# Designing a minibinder against a Klebsiella pneumoniae glycosyl hydrolase

This site on a glycosyl hydrolase from Klebsiella pneumoniae posed a twofold chemical problem. An exposed strand edge offered backbone hydrogen bonds, which demand precise geometry, while the neighbouring helices offered nonpolar side chains bordered by charges. An 82-residue minibinder had to match both with one fold.

Target sequence: MDNGFIKKGMLEYIDGISLHPYSYANSSESLRTVKGNIDAIDSFHDRIKLISGKEIPFYITEMGVPTHYGHGGVSLDEQSDFINEYSREVINRKYIKGLWWYDLINDGGNILNKEDNFGFFYENLSPKPVMQDFKKNLISK

Starting binder: MFEITILFSIPGLGPIRADIDIDDNEVDVDLNSDNPEIVEAAMELVAELAEITLDMIPPGQKLRLRFRQGDKVTTVEKEAKQ

Backbone model:
Amino acid sequence: MDNGFIKKGMLEYIDGISLHPYSYANSSESLRTVKGNIDAIDSFHDRIKLISGKEIPFYITEMGVPTHYGHGGVSLDEQSDFINEYSREVINRKYIKGLWWYDLINDGGNILNKEDNFGFFYENLSPKPVMQDFKKNLISK
Amino acid sequence: MFEITILFSIPGLGPIRADIDIDDNEVDVDLNSDNPEIVEAAMELVAELAEITLDMIPPGQKLRLRFRQGDKVTTVEKEAKQ
């Protein structure tokens, strides 16, 4: 069998690329902004397209913005602004085929714990501000 | 975790997976073949993914490149440019 396909073509057999582009940990501060995060994804997509010679579908299979106090957390209004702007930027990219937000309901009540505070709702199902703006994004499509 | 997963469906092989972890500065390719030509192509893939990934991590940080082949693991480090 012709080995040229293997050296040129492993990238030809990509079915798709899954991303969890969280920006709260050791990521650079620019990745914590919508623009910086989306620019990084655009850049990765452009590089993959260049070396593969084809348009590959991207799926953002997890993304979230936690509202805990401390490193990597944001205010409630900052969460809402980020999610709304990020969703808008994703919709504008034909190569991005899906976006799945983490999470619906806070996993716990400890305001200092990152993992407790990814929800759009508190544990008691009270909505965070992001939920008030969610309909607006769907309608304005 | 800023993570990227690439899945490949190559005829005659089981699935091949590449994982890029921006927060832990790793590129990991898991290959279930001992065919020398497929191994060489996978090592070239690791190098290509490394070049892309180095542009995404802070300058001066080190990137670990892992190539797994069953129980055998090869690790190489590269430093991101300033």
């Amino acid at each position: 069998m012709d080995n040229g396909f293997i050296k040129k073509g492993m990238l030809e057999y990509i079915d798709g690329i899954s991303l969890h582009p969280y920006s709260y940990a050791n990521s650079s501060e620019s990745l914590r902004t919508v623009k910086g995060n989306i620019d990084a994804i655009d850049s990765f997509h452009d590089r993959i397209k260049l070396i593969s010679g084809k348009e590959i579908p991207f799926y953002i299979t997890e993304m979230g913005v936690p509202t805990h106090y401390g490193h990597g957390g944001v205010s409630l209004d900052e969460q809402s602004d980020f999610i709304n702007e990020y969703s808008r930027e994703v919709i504008n990219r034909k190569y991005i085929k899906g976006l799945w937000w983490y999470d619906l309901i806070n996993d716990g009540g400890n305001i200092l714990n990152k993992e407790d505070n990814f929800g759009f709702f508190y544990e008691n199902l009270s909505p965070k501000p992001v939920m008030q703006d969610f309909k607006k994004n769907l309608i304005s499509k | 975790m800023f993570e990227i997963t690439i899945l490949f469906s190559i005829p005659g092989l089981g699935p091949i997976r590449a994982d890029i972890d921006i927060d832990d500065n790793e590129v990991d390719v898991d290959l279930n073949s001992d065919n020398p030509e497929i191994v060489e192509a996978a090592m070239e893939l690791v190098a290509e993914l490394a070049e892309i990934t180095l542009d995404m991590i802070p300058p001066g940080q080190k990137l670990r490149l892992r190539f797994r082949q069953g129980d055998k693991v090869t690790t190489v480090e590269k430093e991101a440019k300033q």

All structures and binding effects described here were computed, not measured.

Initially, the binder's first strand ran along target S18 and H20, and its first helix lay against target M10, L11, F44 and R47. Each mutant was made from the best design so far, beginning with the starting binder.

## 1. P11I + M56A

With P11I + M56A introduced, predicted affinity fell sharply. Binder loop residue P11 had rested against target Y13, and helix residue M56 against target F44. The mutant could not be placed reliably on the target, and either mutation may have been responsible.

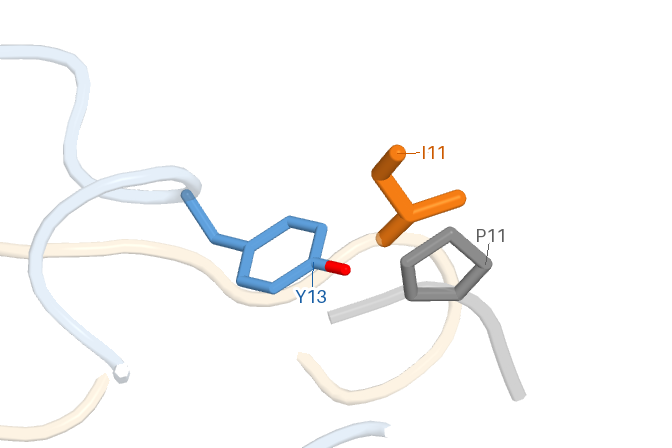
Binder P11I beside target Y13, with the old side chain gray, the new one orange and target residues blue. These views use one predicted model apiece and draw its polar contacts as dashes; the text counts only contacts that most of the models share.

## 2. M1E + I52L

M1E + I52L likely made a poorer binder. At the binder's tip, E1 gained a salt bridge to target K114, while helix residue L52 reached target I48 and I51. However, binder I6, F8 and I16 lost nonpolar contacts, which may have outweighed those gains.

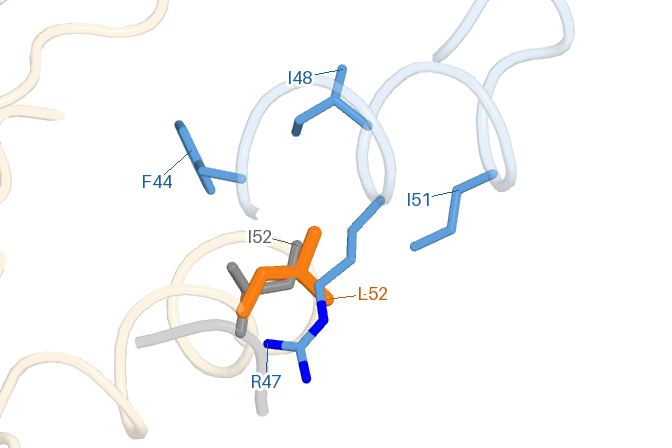
Binder I52L with target F44, R47, I48 and I51.

## 3. S9N

Against the starting design, S9N likely lost heavily on binding. This binder loop position kept its hydrogen bonds to target Y13 and D15. Farther away, binder F2 left target L31 and binder D23 left target S27, suggesting a shifted fit.

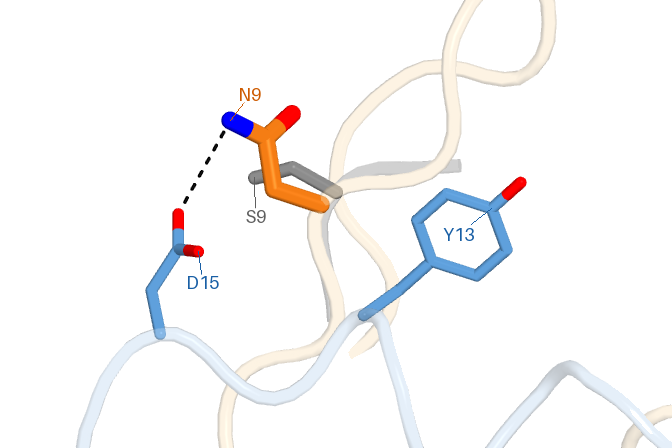
Binder S9N with target Y13 and D15.

## 4. F2Q

The complex bearing F2Q was likely much looser. The binder's phenyl ring had nestled against target P21 and L31; glutamine instead met target Y22 and made a backbone hydrogen bond to H20. A polar amide was probably a poor substitute on that nonpolar patch.

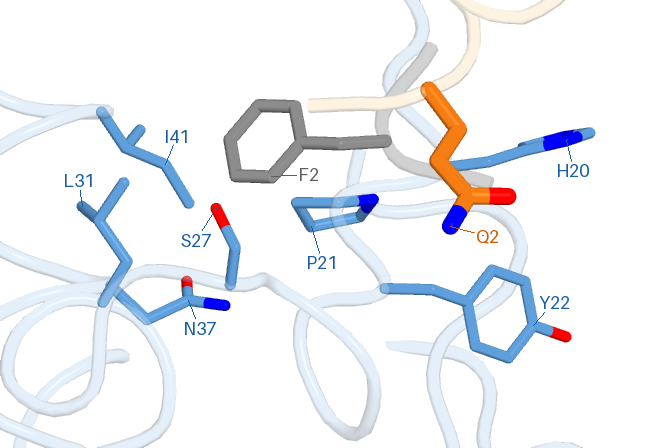
Binder F2Q near target H20, P21, Y22 and L31.

## 5. S9A + I16T

With S9A + I16T, modelled affinity dropped steeply. Alanine lacked the hydroxyl for bonding to target D15, and threonine on the binder's second strand no longer reached target M10. Binder L7 also lost its backbone bond to target D15. The mutations' effects could not be separated.

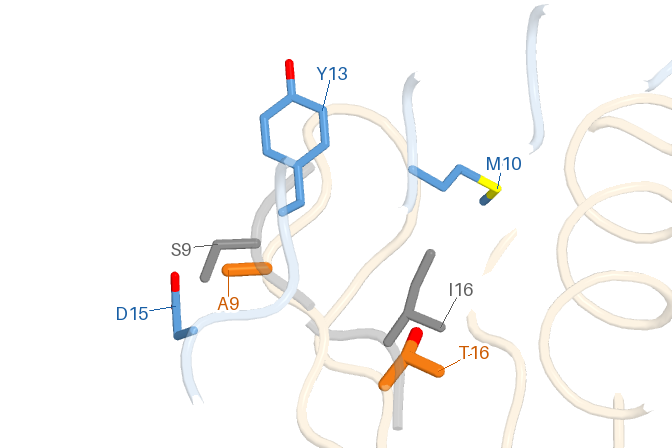
Binder S9A + I16T with target M10, Y13 and D15.

## 6. F2Y + L49D

F2Y + L49D likely gave a far poorer binder, with no dependable bound arrangement. Binder F2 had contacted target P21 and L31, while helix residue L49 had only grazed target I48. Placing a carboxylate in nonpolar surroundings was a plausible cost.

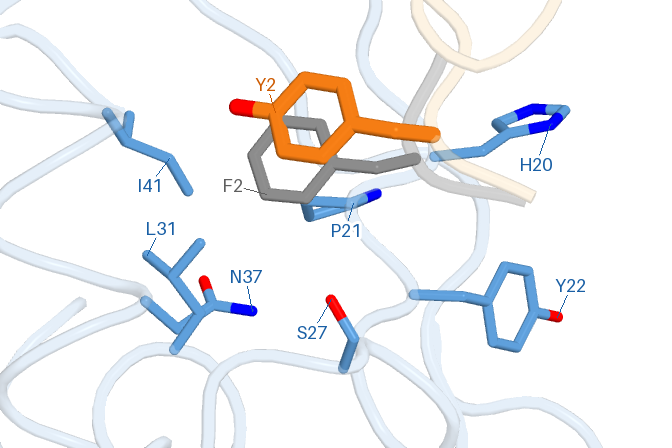
Binder F2Y near target P21, Y22 and L31.

## 7. F8Y

Compared with the starting design, F8Y likely lost on binding by a wide margin. This binder strand residue still met target M10 and I14, but binder I16, I20 and D23 lost contacts. The added hydroxyl may have been hard to accommodate among nonpolar groups.

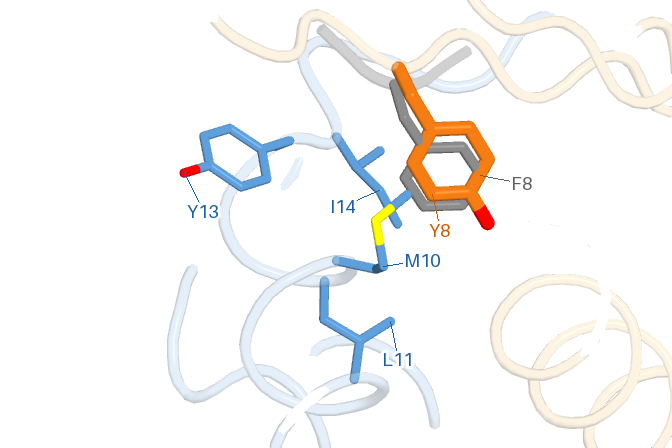
Binder F8Y with target M10, L11, Y13 and I14.

## 8. F8I

The complex bearing F8I was likely tighter. Isoleucine retained target M10 and I14 and added Y13. On the binder's helix, I38 and A42 reached target M10 and E40 reached target N3, although binder L7, I16 and I20 lost contacts. A smaller, branched side chain may have let the helix settle closer. F8I was carried forward.

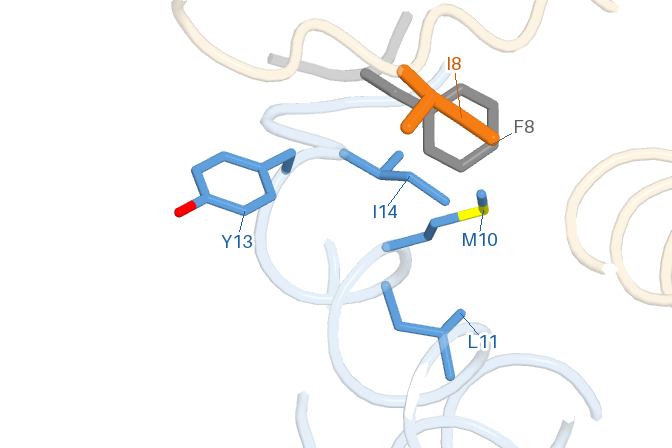
Binder F8I with target M10, L11, Y13 and I14.

## 9. T53F

With T53F added to the F8I design, predicted affinity fell sharply. Binder helix residue T53 had touched target F44, but phenylalanine found no lasting partner. Binder E40 and E44 also lost target N3, as though the bulky ring had displaced the helix.

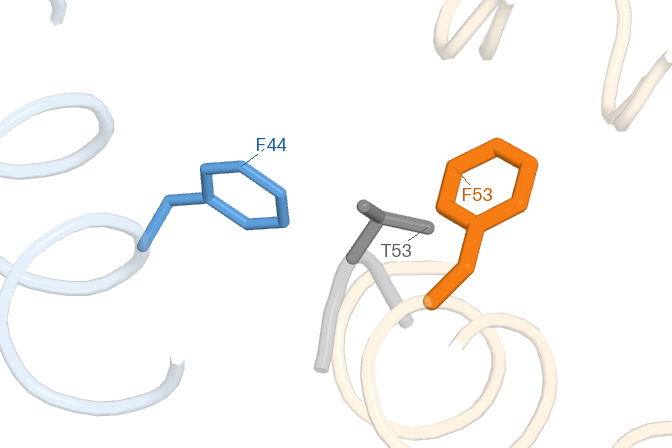
Binder T53F beside target F44.

## 10. S9T + A41G

S9T + A41G likely left binding on par with the best design so far. Binder T9 preserved the backbone bond to target Y13, whereas helix residue G41 only skimmed target I6 and M10, where alanine had sat snugly. Neither mutation was kept.

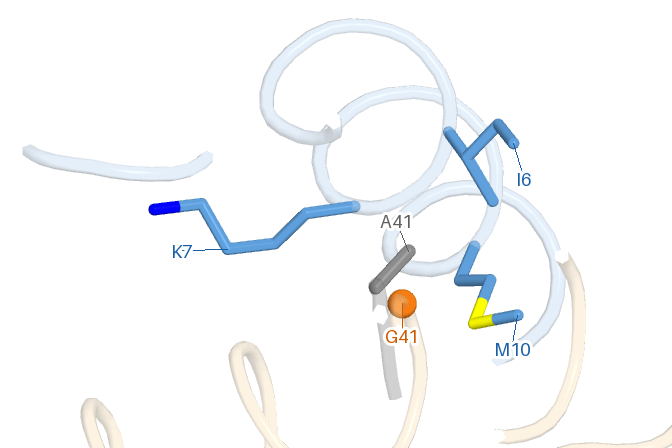
Binder A41G with target I6, K7 and M10.

## 11. S9N

Against the F8I design, S9N likely lost on binding. The backbone bond to target Y13 persisted. Binder I16 and I20 regained contacts while helix residues I38, E40 and L45 lost some, perhaps undoing part of the fit that had accompanied F8I.

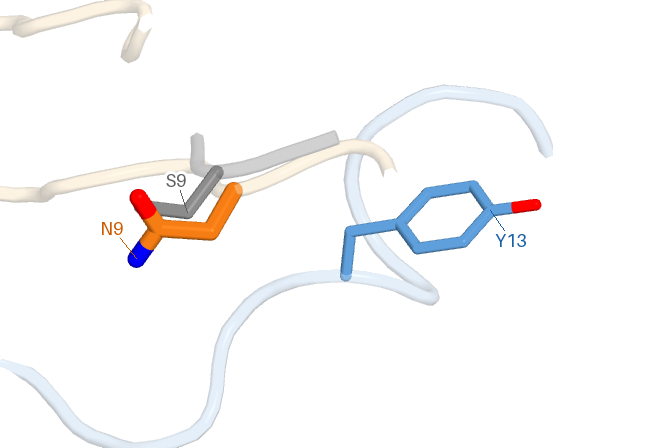
Binder S9N beside target Y13.

## 12. V46L

The complex bearing V46L was likely looser. Neither side chain at this binder helix position steadily contacted the target, yet binder I38 lost target M10, and E40 and E44 lost interactions with target N3. The extra bulk may have acted indirectly by nudging the helix.

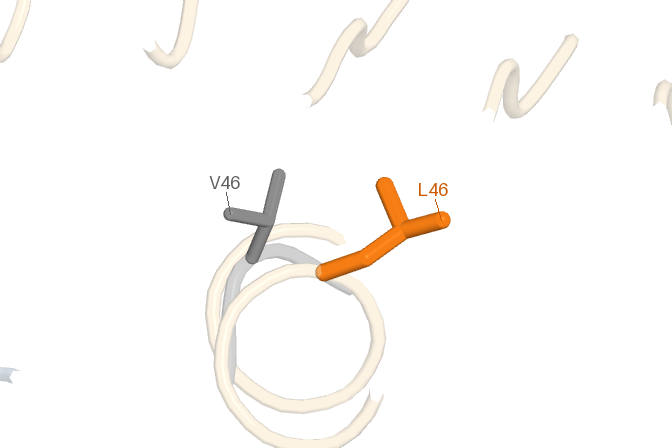
Binder V46L, with no target residue near enough to draw.

## 13. I10E

With I10E introduced, computed affinity dropped greatly. The binder loop still touched target Y13, but binder L45 and T53 separated from target M10 and F44, respectively. A charge probably suited this largely nonpolar neighbourhood poorly.

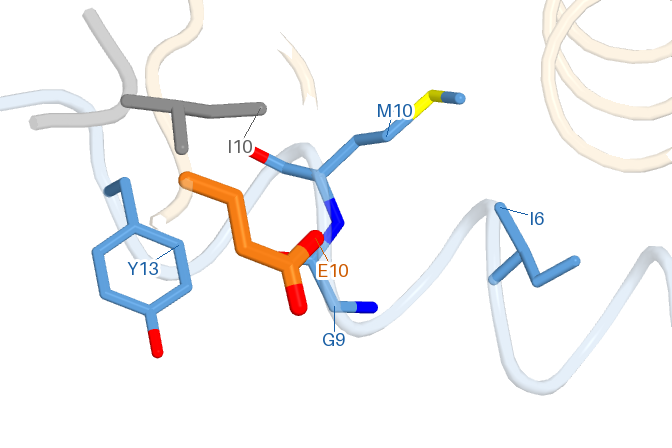
Binder I10E with target I6, G9, M10 and Y13.

## 14. M1Y

M1Y likely produced a much poorer binder. Both terminal side chains merely brushed the target, so local contacts did not explain the result. Elsewhere, contacts were both gained and lost, the losses including binder F2 against target L31.

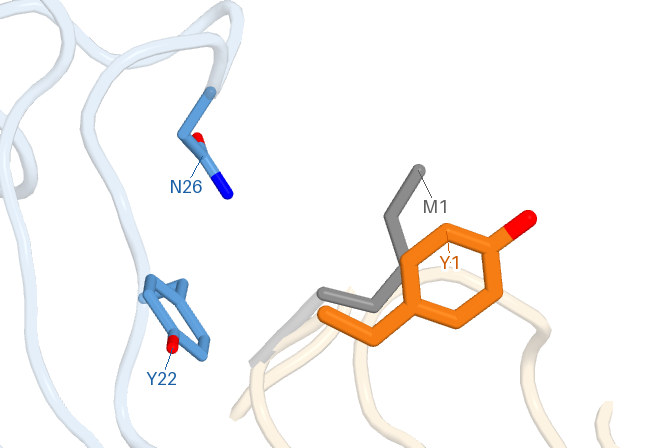
Binder M1Y near target Y22 and N26.

## 15. E3P + I16R

Against the best design so far, E3P + I16R likely lost badly on binding, and no reliable complex emerged. Binder E3 had paired its backbone with target H20, and proline lacks the amide hydrogen used in strand pairing. Arginine also introduced a charge near target M10. Either could have hurt.

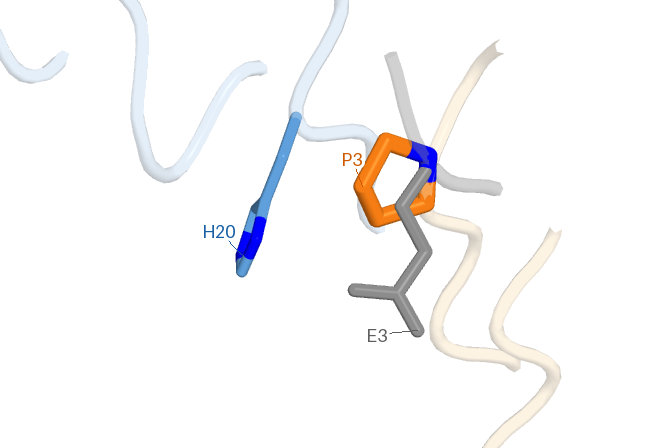
Binder E3P beside target H20.

## 16. F2Y + E3M

The complex bearing F2Y + E3M was likely about as tight as with F8I alone. Binder Y2 kept target P21 but lost L31, while binder M3 preserved the backbone pairing and also leaned on target H20. These changes may have offset each other, and neither was kept.

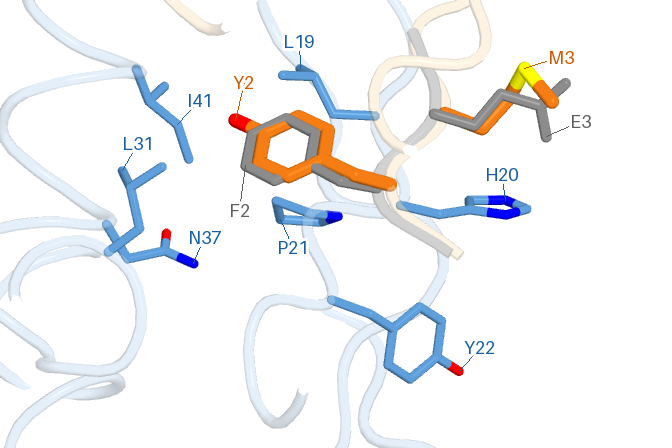
Binder F2Y + E3M near target H20, P21 and L31.

## 17. L7E + S9N

With L7E + S9N introduced, predicted affinity rose. Binder strand residue E7, like leucine before it, only grazed target Y13 and I14, now brushing D15 too; binder N9 kept the backbone bond to target Y13. Since mutant 11 differed only in lacking L7E, glutamate appeared to supply the benefit, at least alongside N9. The contacts did not explain why. Both mutations were carried forward.

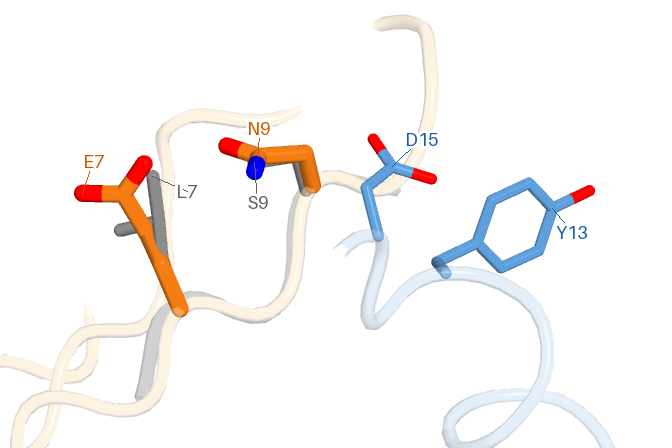
Binder L7E + S9N with target Y13 and D15.

## 18. F2W

F2W likely made a far poorer binder than the best design so far. Tryptophan retained target P21 and L31, reached I41 and formed a backbone bond with Y22. However, binder N9 lost its bond to target Y13, and binder I38 and L45 lost contacts. Accommodating the larger ring may have disturbed the interface's opposite end.

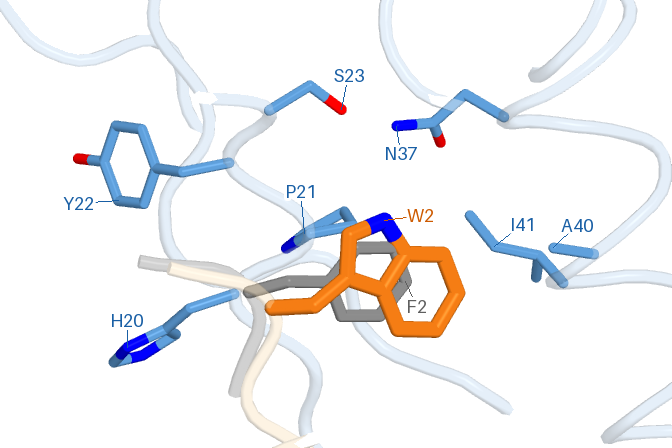
Binder F2W near target P21, Y22 and I41.

## What the target wanted from a binder

The best design overall carried L7E + F8I + S9N and was predicted to bind far better than the start.

Final binder: MFEITIEINIPGLGPIRADIDIDDNEVDVDLNSDNPEIVEAAMELVAELAEITLDMIPPGQKLRLRFRQGDKVTTVEKEAKQ

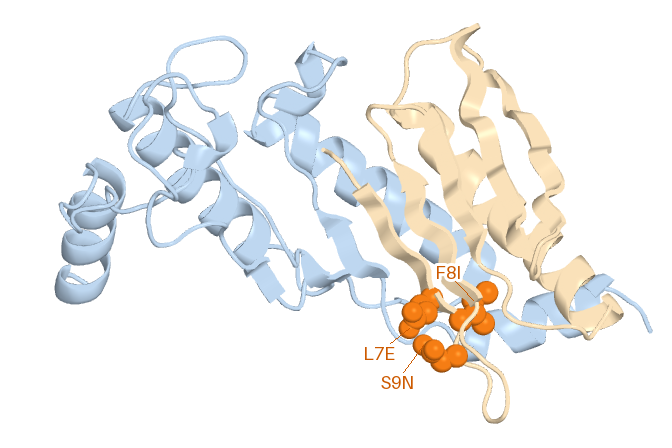
The final complex, with the target pale blue, the binder pale orange and the side chains changed by L7E + F8I + S9N as orange spheres.

The predictions favored backbone pairing from binder positions 3, 5 and 9 to target H20, S18 and Y13, flanked by nonpolar side chains. These included phenylalanine at binder position 2 against target P21 and L31, binder I4 and I6 along the strand, and binder I10 and P11 against target Y13. At binder position 8, isoleucine was preferred to either aromatic residue, and glutamate at 7 was favored alongside asparagine at 9.

In the favored helix, binder I38, A41, A42 and L45 covered target M10, while binder I52, T53 and M56 covered target F44. Acidic side chains lined the rim, with binder E40 and E44 meeting target N3, and binder E48 and D55 pairing with target K7 and R47.

The predictions argued against extra bulk at binder positions 1, 46 and 53, glutamine or tryptophan at 2, glutamate at 10, and S9N without L7E. Proline at 3 and aspartate at 49 were also suspect, though tried only in double mutants. New local contacts often came with losses elsewhere, so the predictions favored side chains that let strand and helix fit the target together.